# An antibody Fv on the helices of an HPt domain

The starting design is an antibody Fv whose heavy and light chain loops lie across a helical surface of its target, an HPt domain-containing protein from an unclassified Halobacteriovorax.

Target sequence: MEFKQPNIDEDLKEIIPAFIDNTQVDFEKFQLAYGDKDVEAMKHVCHTILGTAISYGFEELDEIVRNIKNLVDEGELDKIQEQNEVFKKYIEFISTKLKY

Starting design: VH: QVQLVQSGAEVKKPGASVKVSCKASGYNFTRYSINWVRQAPGQGLEWMGLILPNDGSTNYAQKLQGRVTMTTDTSTSTAYMELRSLRSDDTAVYYCARGFLSFGPEYWGQGTLVTVSS VL: DIQMTQSPSSLSASVGDRVTITCKASQNIYDNLGWYQQKPGKAPKRLIYSADELDSGVPSRFSGSGSGTEFTLTISNLQPEDFATYYCQQTLLPPRTFGQGTKLEIK

This is the structural model for those sequences.
């Protein structure tokens, strides 16, 4: 799967490394919550990411996490794992191949 | 370079507790998970659990739930694993290992032998 | 819990051989599989992550393949230093279970 480079505002470049680091930790928290079937923890992690991703220019991250949140809200837990793989691959992409 | 240095070998009696330390260096301690894996003599690897130093979140293997506690001290970049109510079949080498996302741990400590004998 | 079954449990081979170790998962784990090498008295060393991604410094004679439920570690041009026990690990869901191991002996 291929991801686009995000359109990052020049004014935000200095905080992007911290955002990436925090998003990596949030992915780990989501995976643990998902394994425990902890719906409230899953919702909390999604909410945290959705609060900042689009404003930092990460449109694909926002789309991925919004899809996951919708599945959580609908109780479609068996469908979440495929989106978790997309989420993992996106985090790997921004951690290793991001250009800004 | 990344290093994980564990505390020394321990000999314990059944019913006691053990606490193994794992001091991390060479990286940002709060950005990565710490996994604990044990290996009984002549046996394979058994995943025990992990801790996220960022906020202390843990996940334990079900067979150990209630007997294991994993903690961290971010000021010293040290992870701890405590196993209580020890039994002879808890005799093993205990490893800490740094993980990243769901890629499995790349960097491992040297291992700590815990011997439980009556 | 996701069960990881390795085969064979042990094998012997000669220097220069091509050997294959198989790992089967009890459910779809996508590419969330690692391969580890462990020599006697030492901690495991990760060779491969994400099923087919070689770690830095690992010789290119090691390769991984597979996705879903069936995975393969291949060692081409086997060298004397490749004597070890090899483990697979699924990392999709806790508990992040290991296979039981494959002991590779060099003749």
């Amino acid at each position: 799967m291929e991801f686009k480079q995000p359109n990052i505002d020049e004014d935000l470049k200095e905080i992007i490394p911290a955002f990436i680091d925090n998003t990596q930790v949030d992915f780990e928290k989501f995976q643990l919550a998902y394994g425990d079937k902890d719906v409230e923890a899953m919702k909390h992690v999604c909410h945290t990411i959705l609060g900042t991703a689009i404003s930092y220019g990460f449109e694909e991250l926002d789309e991925i996490v919004r899809n996951i949140k919708n599945l959580v809200d609908e109780g479609e837990l068996d469908k979440i794992q495929e989106q978790n793989e997309v989420f993992k691959k996106y985090i790997e992409f921004i951690s290793t191949k991001l250009k800004y | 370079q990344v290093q994980l240095v564990q505390s020394g070998a321990e000999v314990k009696k059944p019913g006691a507790s053990v606490k193994v330390s794992c001091k991390a260096s060479g990286y940002n301690f709060t950005r990565y998970s710490i996994n604990w894996v044990r290996q009984a003599p002549g046996q394979g690897l058994e995943w025990m659990g992990l801790i996220l130093p960022n906020d202390g979140s843990t996940n334990y293997a079900q067979k150990l739930q209630g007997r294991v506690t994993m903690t961290t001290d971010t000021s010293t970049s040290t992870a701890y694993m405590e196993l209580r109510s020890l039994r002879s079949d808890d005799t093993a080498v205990y490893y800490c290992a740094r993980g990243f996302l769901s890629f499995g741990p790349e960097y491992w400590g040297q291992g700590t032998l815990v011997t439980v004998s009556s | 819990d996701i069960q990881m079954t390795q085969s064979p449990s042990s094998l012997s081979a000669s220097v220069g051989d091509r050997v294959t170790i198989t790992c089967k998962a009890s459910q779809n784990i996508y590419d969330n599989l690692g391969w580890y090498q462990q020599k006697p008295g030492k901690a495991p060393k990760r060779l491969i992550y994400s099923a087919d991604e070689l770690d830095s410094g690992v010789p290119s004679r090691f390769s991984g393949s597979g996705s879903g439920t069936e995975f393969t570690l291949t060692i081409s041009n086997l060298q004397p230093e490749d004597f070890a026990t090899y483990y697979c690990q699924q990392t999709l869901l806790p508990p992040r279970t290991f296979g039981q191991g494959t002991k590779l002996e060099i003749k």

Every structure and every conclusion about binding here comes from computational prediction, not measurement. Residues are numbered sequentially along each chain, without an antibody numbering scheme.

At the centre, heavy Leu101 of CDR-H3 rests against target Gln24, Phe27 and Ile91, while heavy Phe103 lies along target Lys88 and Glu92. Heavy Arg31 and Asp55 form salt bridges with target Asp21 and Lys29, respectively. In CDR-L1, light Tyr30 covers target Gln81 and Glu85, light Asp31 pairs with target Lys88 and Lys89, and light Asn32 hydrogen bonds to target Glu85 and Lys88.

Each variant is made from, and compared with, the best design so far, which we call the template.

## The loops surrounding CDR-H3

The heavy L50E + light Y30L + light L92Q change is predicted to hurt binding severely. In the template, heavy Leu50 touches target Leu32, light Tyr30 meets target Gln81 and Glu85, and light Leu92 also meets Gln81. The variant cannot be placed reliably, so its contacts are unknown. A charge beside a leucine may be costly, but no single mutation can be blamed, and none is kept.

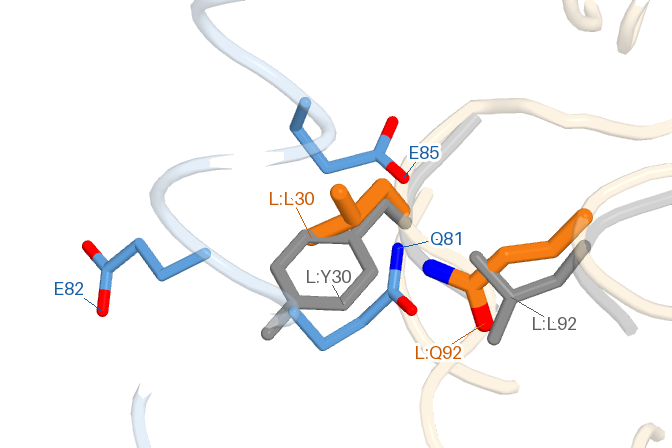
Light Y30L + L92Q, laid onto the template's pose near target Gln81, Glu82 and Glu85, with old side chains gray, new ones orange and target residues blue. Each close-up shows one of several predicted models, with close polar atoms joined by dashes; the text follows the consensus of the predictions, so the two can differ.

Heavy R31F + heavy L52P + light N32Q appears highly detrimental to predicted binding. It replaces the arginine paired with target Asp21, a leucine resting on target Glu28, and the asparagine bonded to target Glu85 and Lys88. Again no trustworthy pose emerges. Proline might distort CDR-H2, although its effect cannot be separated from the others. The template stands.

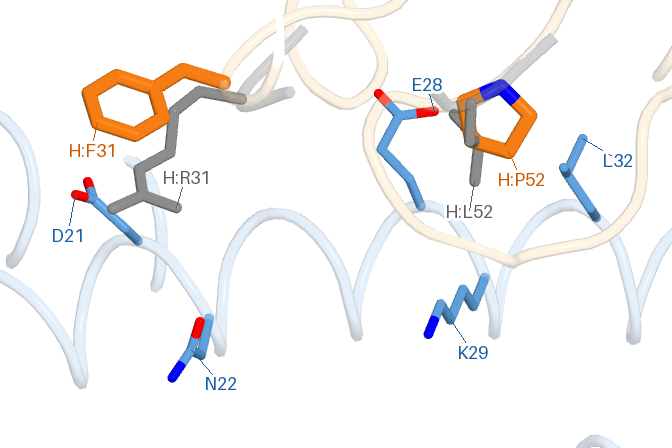
Heavy R31F + L52P, laid onto the template's pose near target Asp21, Asn22, Glu28, Lys29 and Leu32.

Given light Y30M, the binder is expected to bind about as well as before. Methionine keeps the contacts with target Gln81 and Glu85 and reaches Glu82, while elsewhere hydrogen bonds form and some CDR-H2 packing disappears. A long, flexible side chain can apparently stand in for the ring. With no clear gain, tyrosine stays.

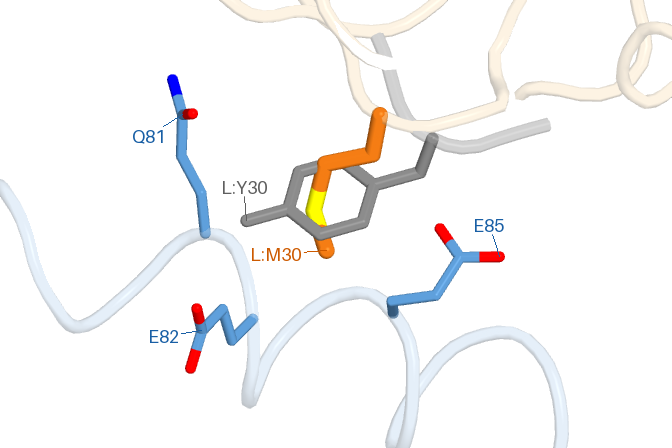
Light Y30M beside target Gln81, Glu82 and Glu85.

## The CDR-H3 tip and the CDR-L1 flank

Against the template, heavy L101F + S102G is predicted to bind better. Where leucine meets target Gln24, Phe27 and Ile91, phenylalanine lies against target Glu28, Gln31 and Leu32, preserving the backbone hydrogen bond to Glu28. Heavy position 102 only grazes the target before and after. The ring may cover the helix better, and glycine may let the loop adjust, but their contributions are not separated. This variant becomes the template.

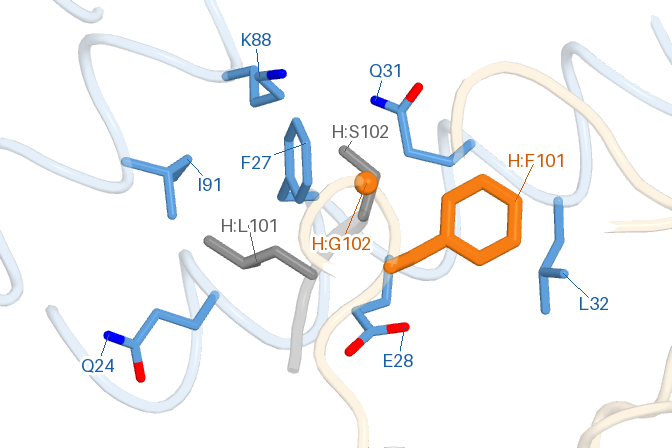
Heavy L101F + S102G among target Gln24, Phe27, Glu28, Gln31, Leu32, Lys88 and Ile91.

With light Y30V, binding is expected to fall far below the template's. Here the tyrosine spans target Gln81, Glu82 and Glu85 and hydrogen bonds to Glu82, whereas valine reaches only Glu85. Since methionine is tolerated without a hydroxyl, the likelier problem is the short, branched shape of valine. Contacts gained elsewhere do not compensate, and tyrosine is retained.

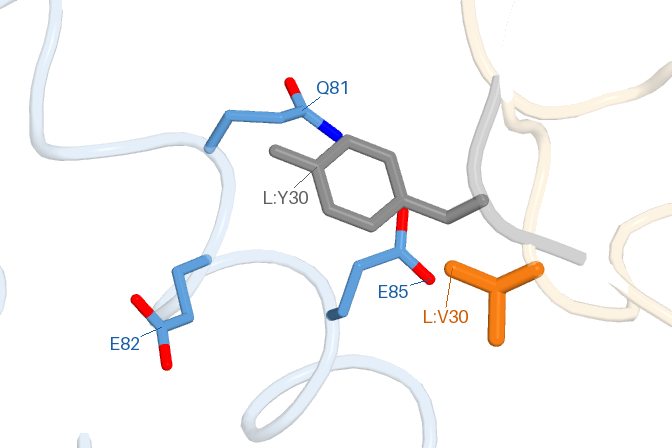
Light Y30V beside target Gln81, Glu82 and Glu85.

## CDR-H1 and the helix around target Val25

The short version for heavy R31I is better predicted binding. Arginine offers a salt bridge to target Asp21 and a hydrogen bond to target Gln24. Isoleucine gives these up, stays against Asp21 and adds target Val25. An exposed salt bridge competes with water and restrains a flexible side chain, so covering the valine may be worth more. Heavy Ile31 is carried forward.

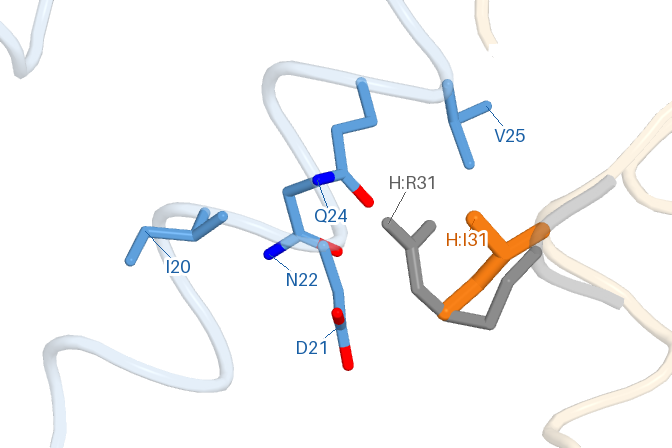
Heavy R31I with target Ile20, Asp21, Asn22, Gln24 and Val25.

The heavy S33L change helps modelled binding. Serine scarcely reaches target Glu28, but leucine settles against it, and heavy Asn28 gains a hydrogen bond to target Asp21. Glutamate has methylene groups beneath its charged tip, which may explain why a larger nonpolar neighbour suits it. The mutation joins the template.

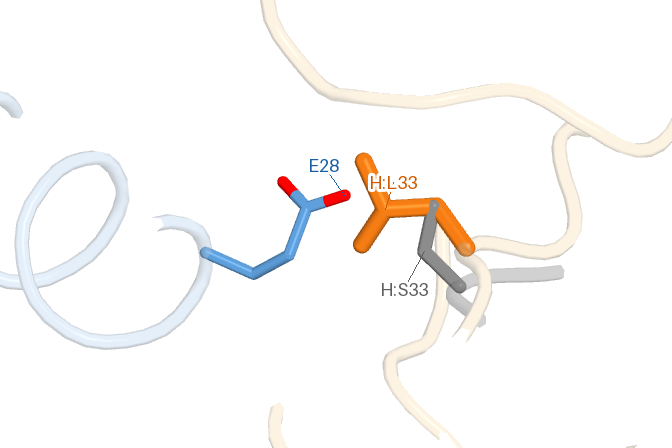
Heavy S33L beside target Glu28.

Heavy I31K + G99A appears strongly detrimental to computed binding. Lysine restores a salt bridge with target Asp21 but abandons Val25, and alanine loses glycine's faint contact with target Glu28. The hydrogen bonds from heavy Asn28 to target Asp21 and from heavy Asn54 to target Lys29 also disappear, despite other gains in CDR-H2. This fits a preference for nonpolar packing at heavy position 31, although the alanine may share the blame. Neither mutation is kept.

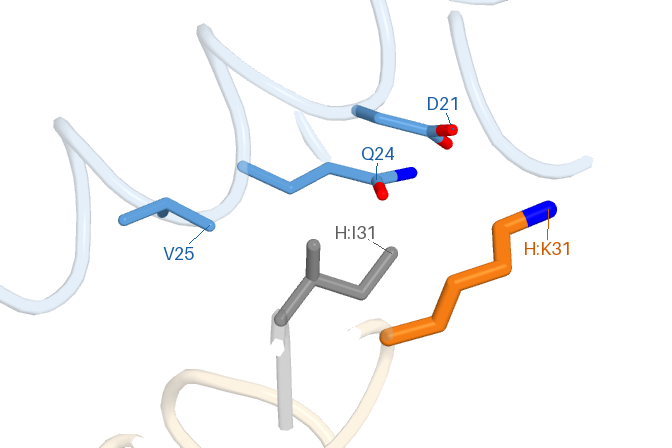
Heavy I31K with target Asp21, Gln24 and Val25.

## CDR-L3 and the base of CDR-H3

If the binder is given light L93G, it is predicted to bind much as before. The starting design has this leucine against target Tyr34, but in the present template it has no stable partner, and glycine finds none. There seems to be little to lose, and the template is unchanged.

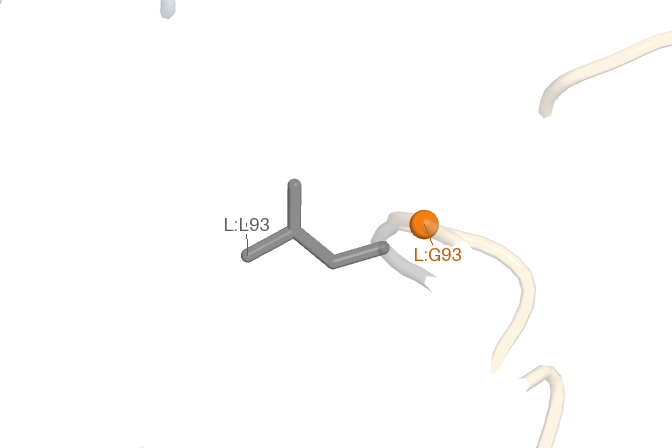
Light L93G, with no target residue near enough to draw.

Compared with the template, light T91D is computed to bind worse. Threonine makes no lasting target contact, while aspartate forms a salt bridge with target Lys88. However, light Asp31 loses its own bridge to that lysine, heavy Phe100 leaves target Gln24, and heavy Phe101 shifts from target Gln31 toward Gln24, Ile91 and Ser95. In this setting, the new pair may simply displace an existing one and disturb CDR-H3. The variant is set aside.

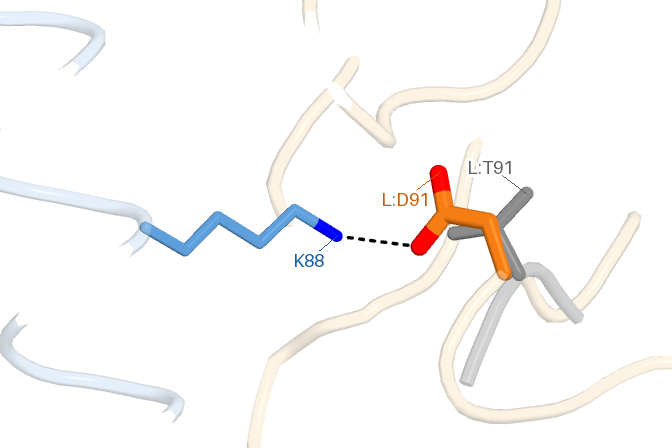
Light T91D beside target Lys88.

With heavy G99D + light T91D + light L93G, binding is expected to increase. Heavy position 99 still only brushes target Glu28, and neither light position holds a steady contact. Elsewhere, heavy Leu52 gains target Leu32 and the heavy Gly102 backbone bonds to target Lys88, while target Glu28 loses its packing with heavy Leu33 and its hydrogen bond to the heavy Phe101 backbone.

All three mutations enter the template. Taken singly, light T91D is unfavourable and light L93G neutral in the predictions, so either heavy G99D or an interplay among them probably matters, perhaps through loop shape.

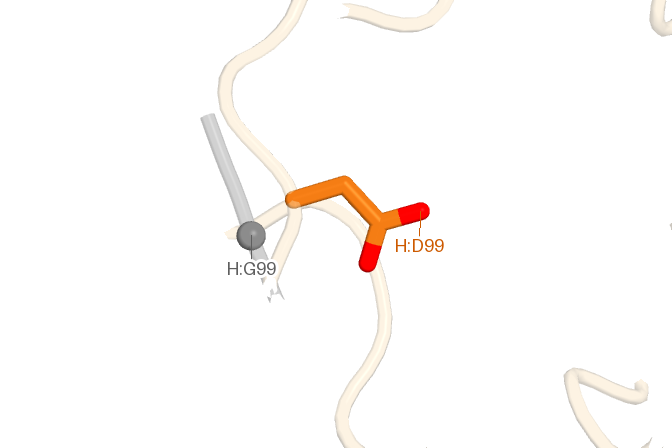
Heavy G99D, with no target residue within drawing range.

## Loop margins and the rim of the interface

For heavy T30N, the short version is no expected change in binding. Threonine and asparagine both just skim target Val25, so exchanging these small polar residues probably alters little. Threonine stays.

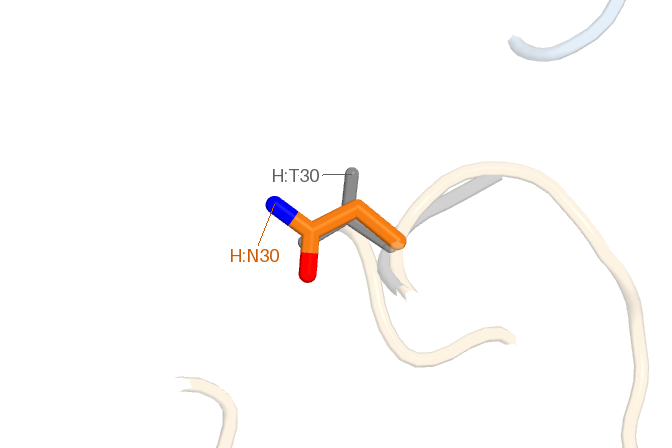
Heavy T30N, with no target residue close enough to show.

The heavy I34M + heavy P105E + light P95K change is predicted to help binding. None of these positions holds on to the target before or after, so their own contacts do not explain the result. Nearby, heavy Phe101 gains target Phe27 and light Pro94 gains target Gly35, while heavy Phe100 leaves target Glu28. Replacing prolines may let the loops settle differently, though methionine could also contribute. The set is carried forward.

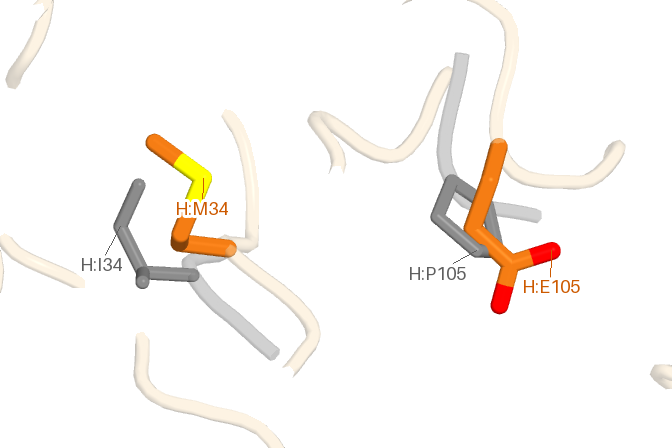
Heavy I34M + P105E, with no target residue near enough to draw.

Heavy F103Y appears inconsequential for predicted binding. The ring remains against target Lys88 and Glu92, loses its packing against target Lys89, and adds hydrogen bonds to the backbone of Lys88 and Lys89. These bonds may only repay the cost of removing water from the hydroxyl. The template keeps phenylalanine.

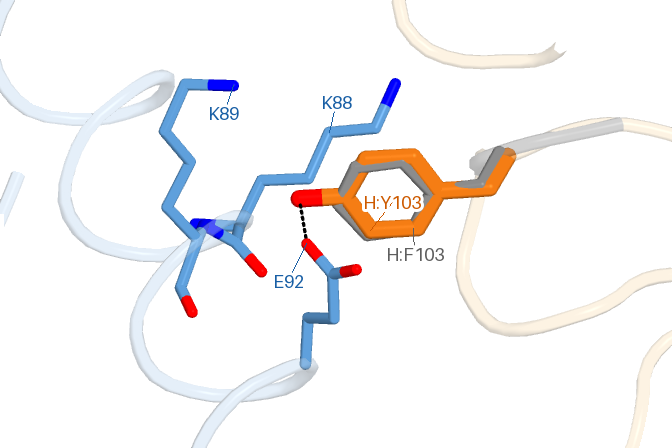
Heavy F103Y with target Lys88, Lys89 and Glu92.

Given heavy T30P + S57K, the binder is expected to bind about the same. Proline gives up a marginal contact with target Val25. Lysine lies against target Leu32, which serine hardly reaches, and forms a salt bridge with target Asp36. The added contacts may be worth little, or the mutations may offset each other. Neither is adopted.

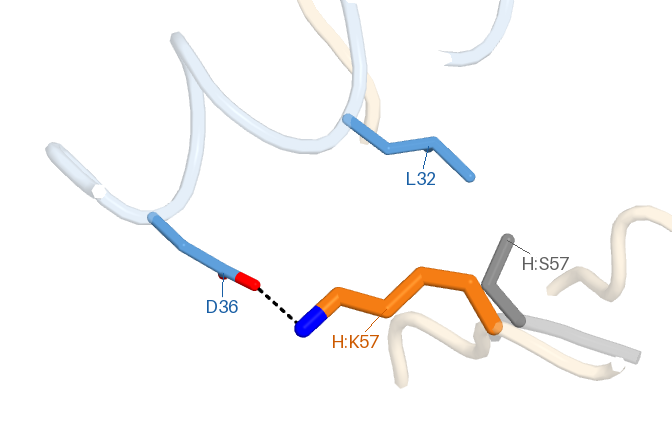
Heavy S57K beside target Leu32 and Asp36.

## The interface as a whole

The best design carries heavy R31I + S33L + I34M + G99D + L101F + S102G + P105E and light T91D + L93G + P95K. It is predicted to bind far better than the starting design, with a confidently modelled interface.

Final design: VH: QVQLVQSGAEVKKPGASVKVSCKASGYNFTIYLMNWVRQAPGQGLEWMGLILPNDGSTNYAQKLQGRVTMTTDTSTSTAYMELRSLRSDDTAVYYCARDFFGFGEEYWGQGTLVTVSS VL: DIQMTQSPSSLSASVGDRVTITCKASQNIYDNLGWYQQKPGKAPKRLIYSADELDSGVPSRFSGSGSGTEFTLTISNLQPEDFATYYCQQDLGPKRTFGQGTKLEIK

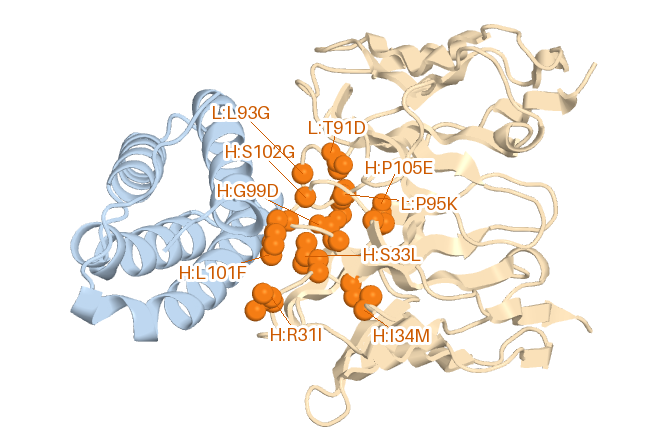
The final complex, with the target pale blue, the binder pale orange and side chains that differ from the start as orange spheres.

The predictions favour nonpolar side chains laid along this target's helices, even where the surface is charged. Heavy Ile31 covers target Asp21 and Val25, and heavy Leu33 and Leu52 meet target Glu28. At the centre, heavy Phe101, introduced together with Gly102, now touches target Gln24, Phe27, Glu28 and Ile91. Either phenylalanine or tyrosine serves at heavy position 103, against target Lys88 and Glu92.

Light position 30 favours reach, supplied by tyrosine or methionine, across target Gln81, Glu82 and Glu85. Polar partners complete that side: light Asn32 bonds to target Glu85 and Lys88, light Asp31 pairs with target Lys89, and in the final model light Asp91 pairs with target Lys88.

The predictions argue against valine at light position 30, a positive charge in place of heavy Ile31, and light Asp91 introduced alone. They also warn against replacing several contacting residues of the surrounding loops at once. Above all, they favour extending close packing over adding a salt bridge for its own sake.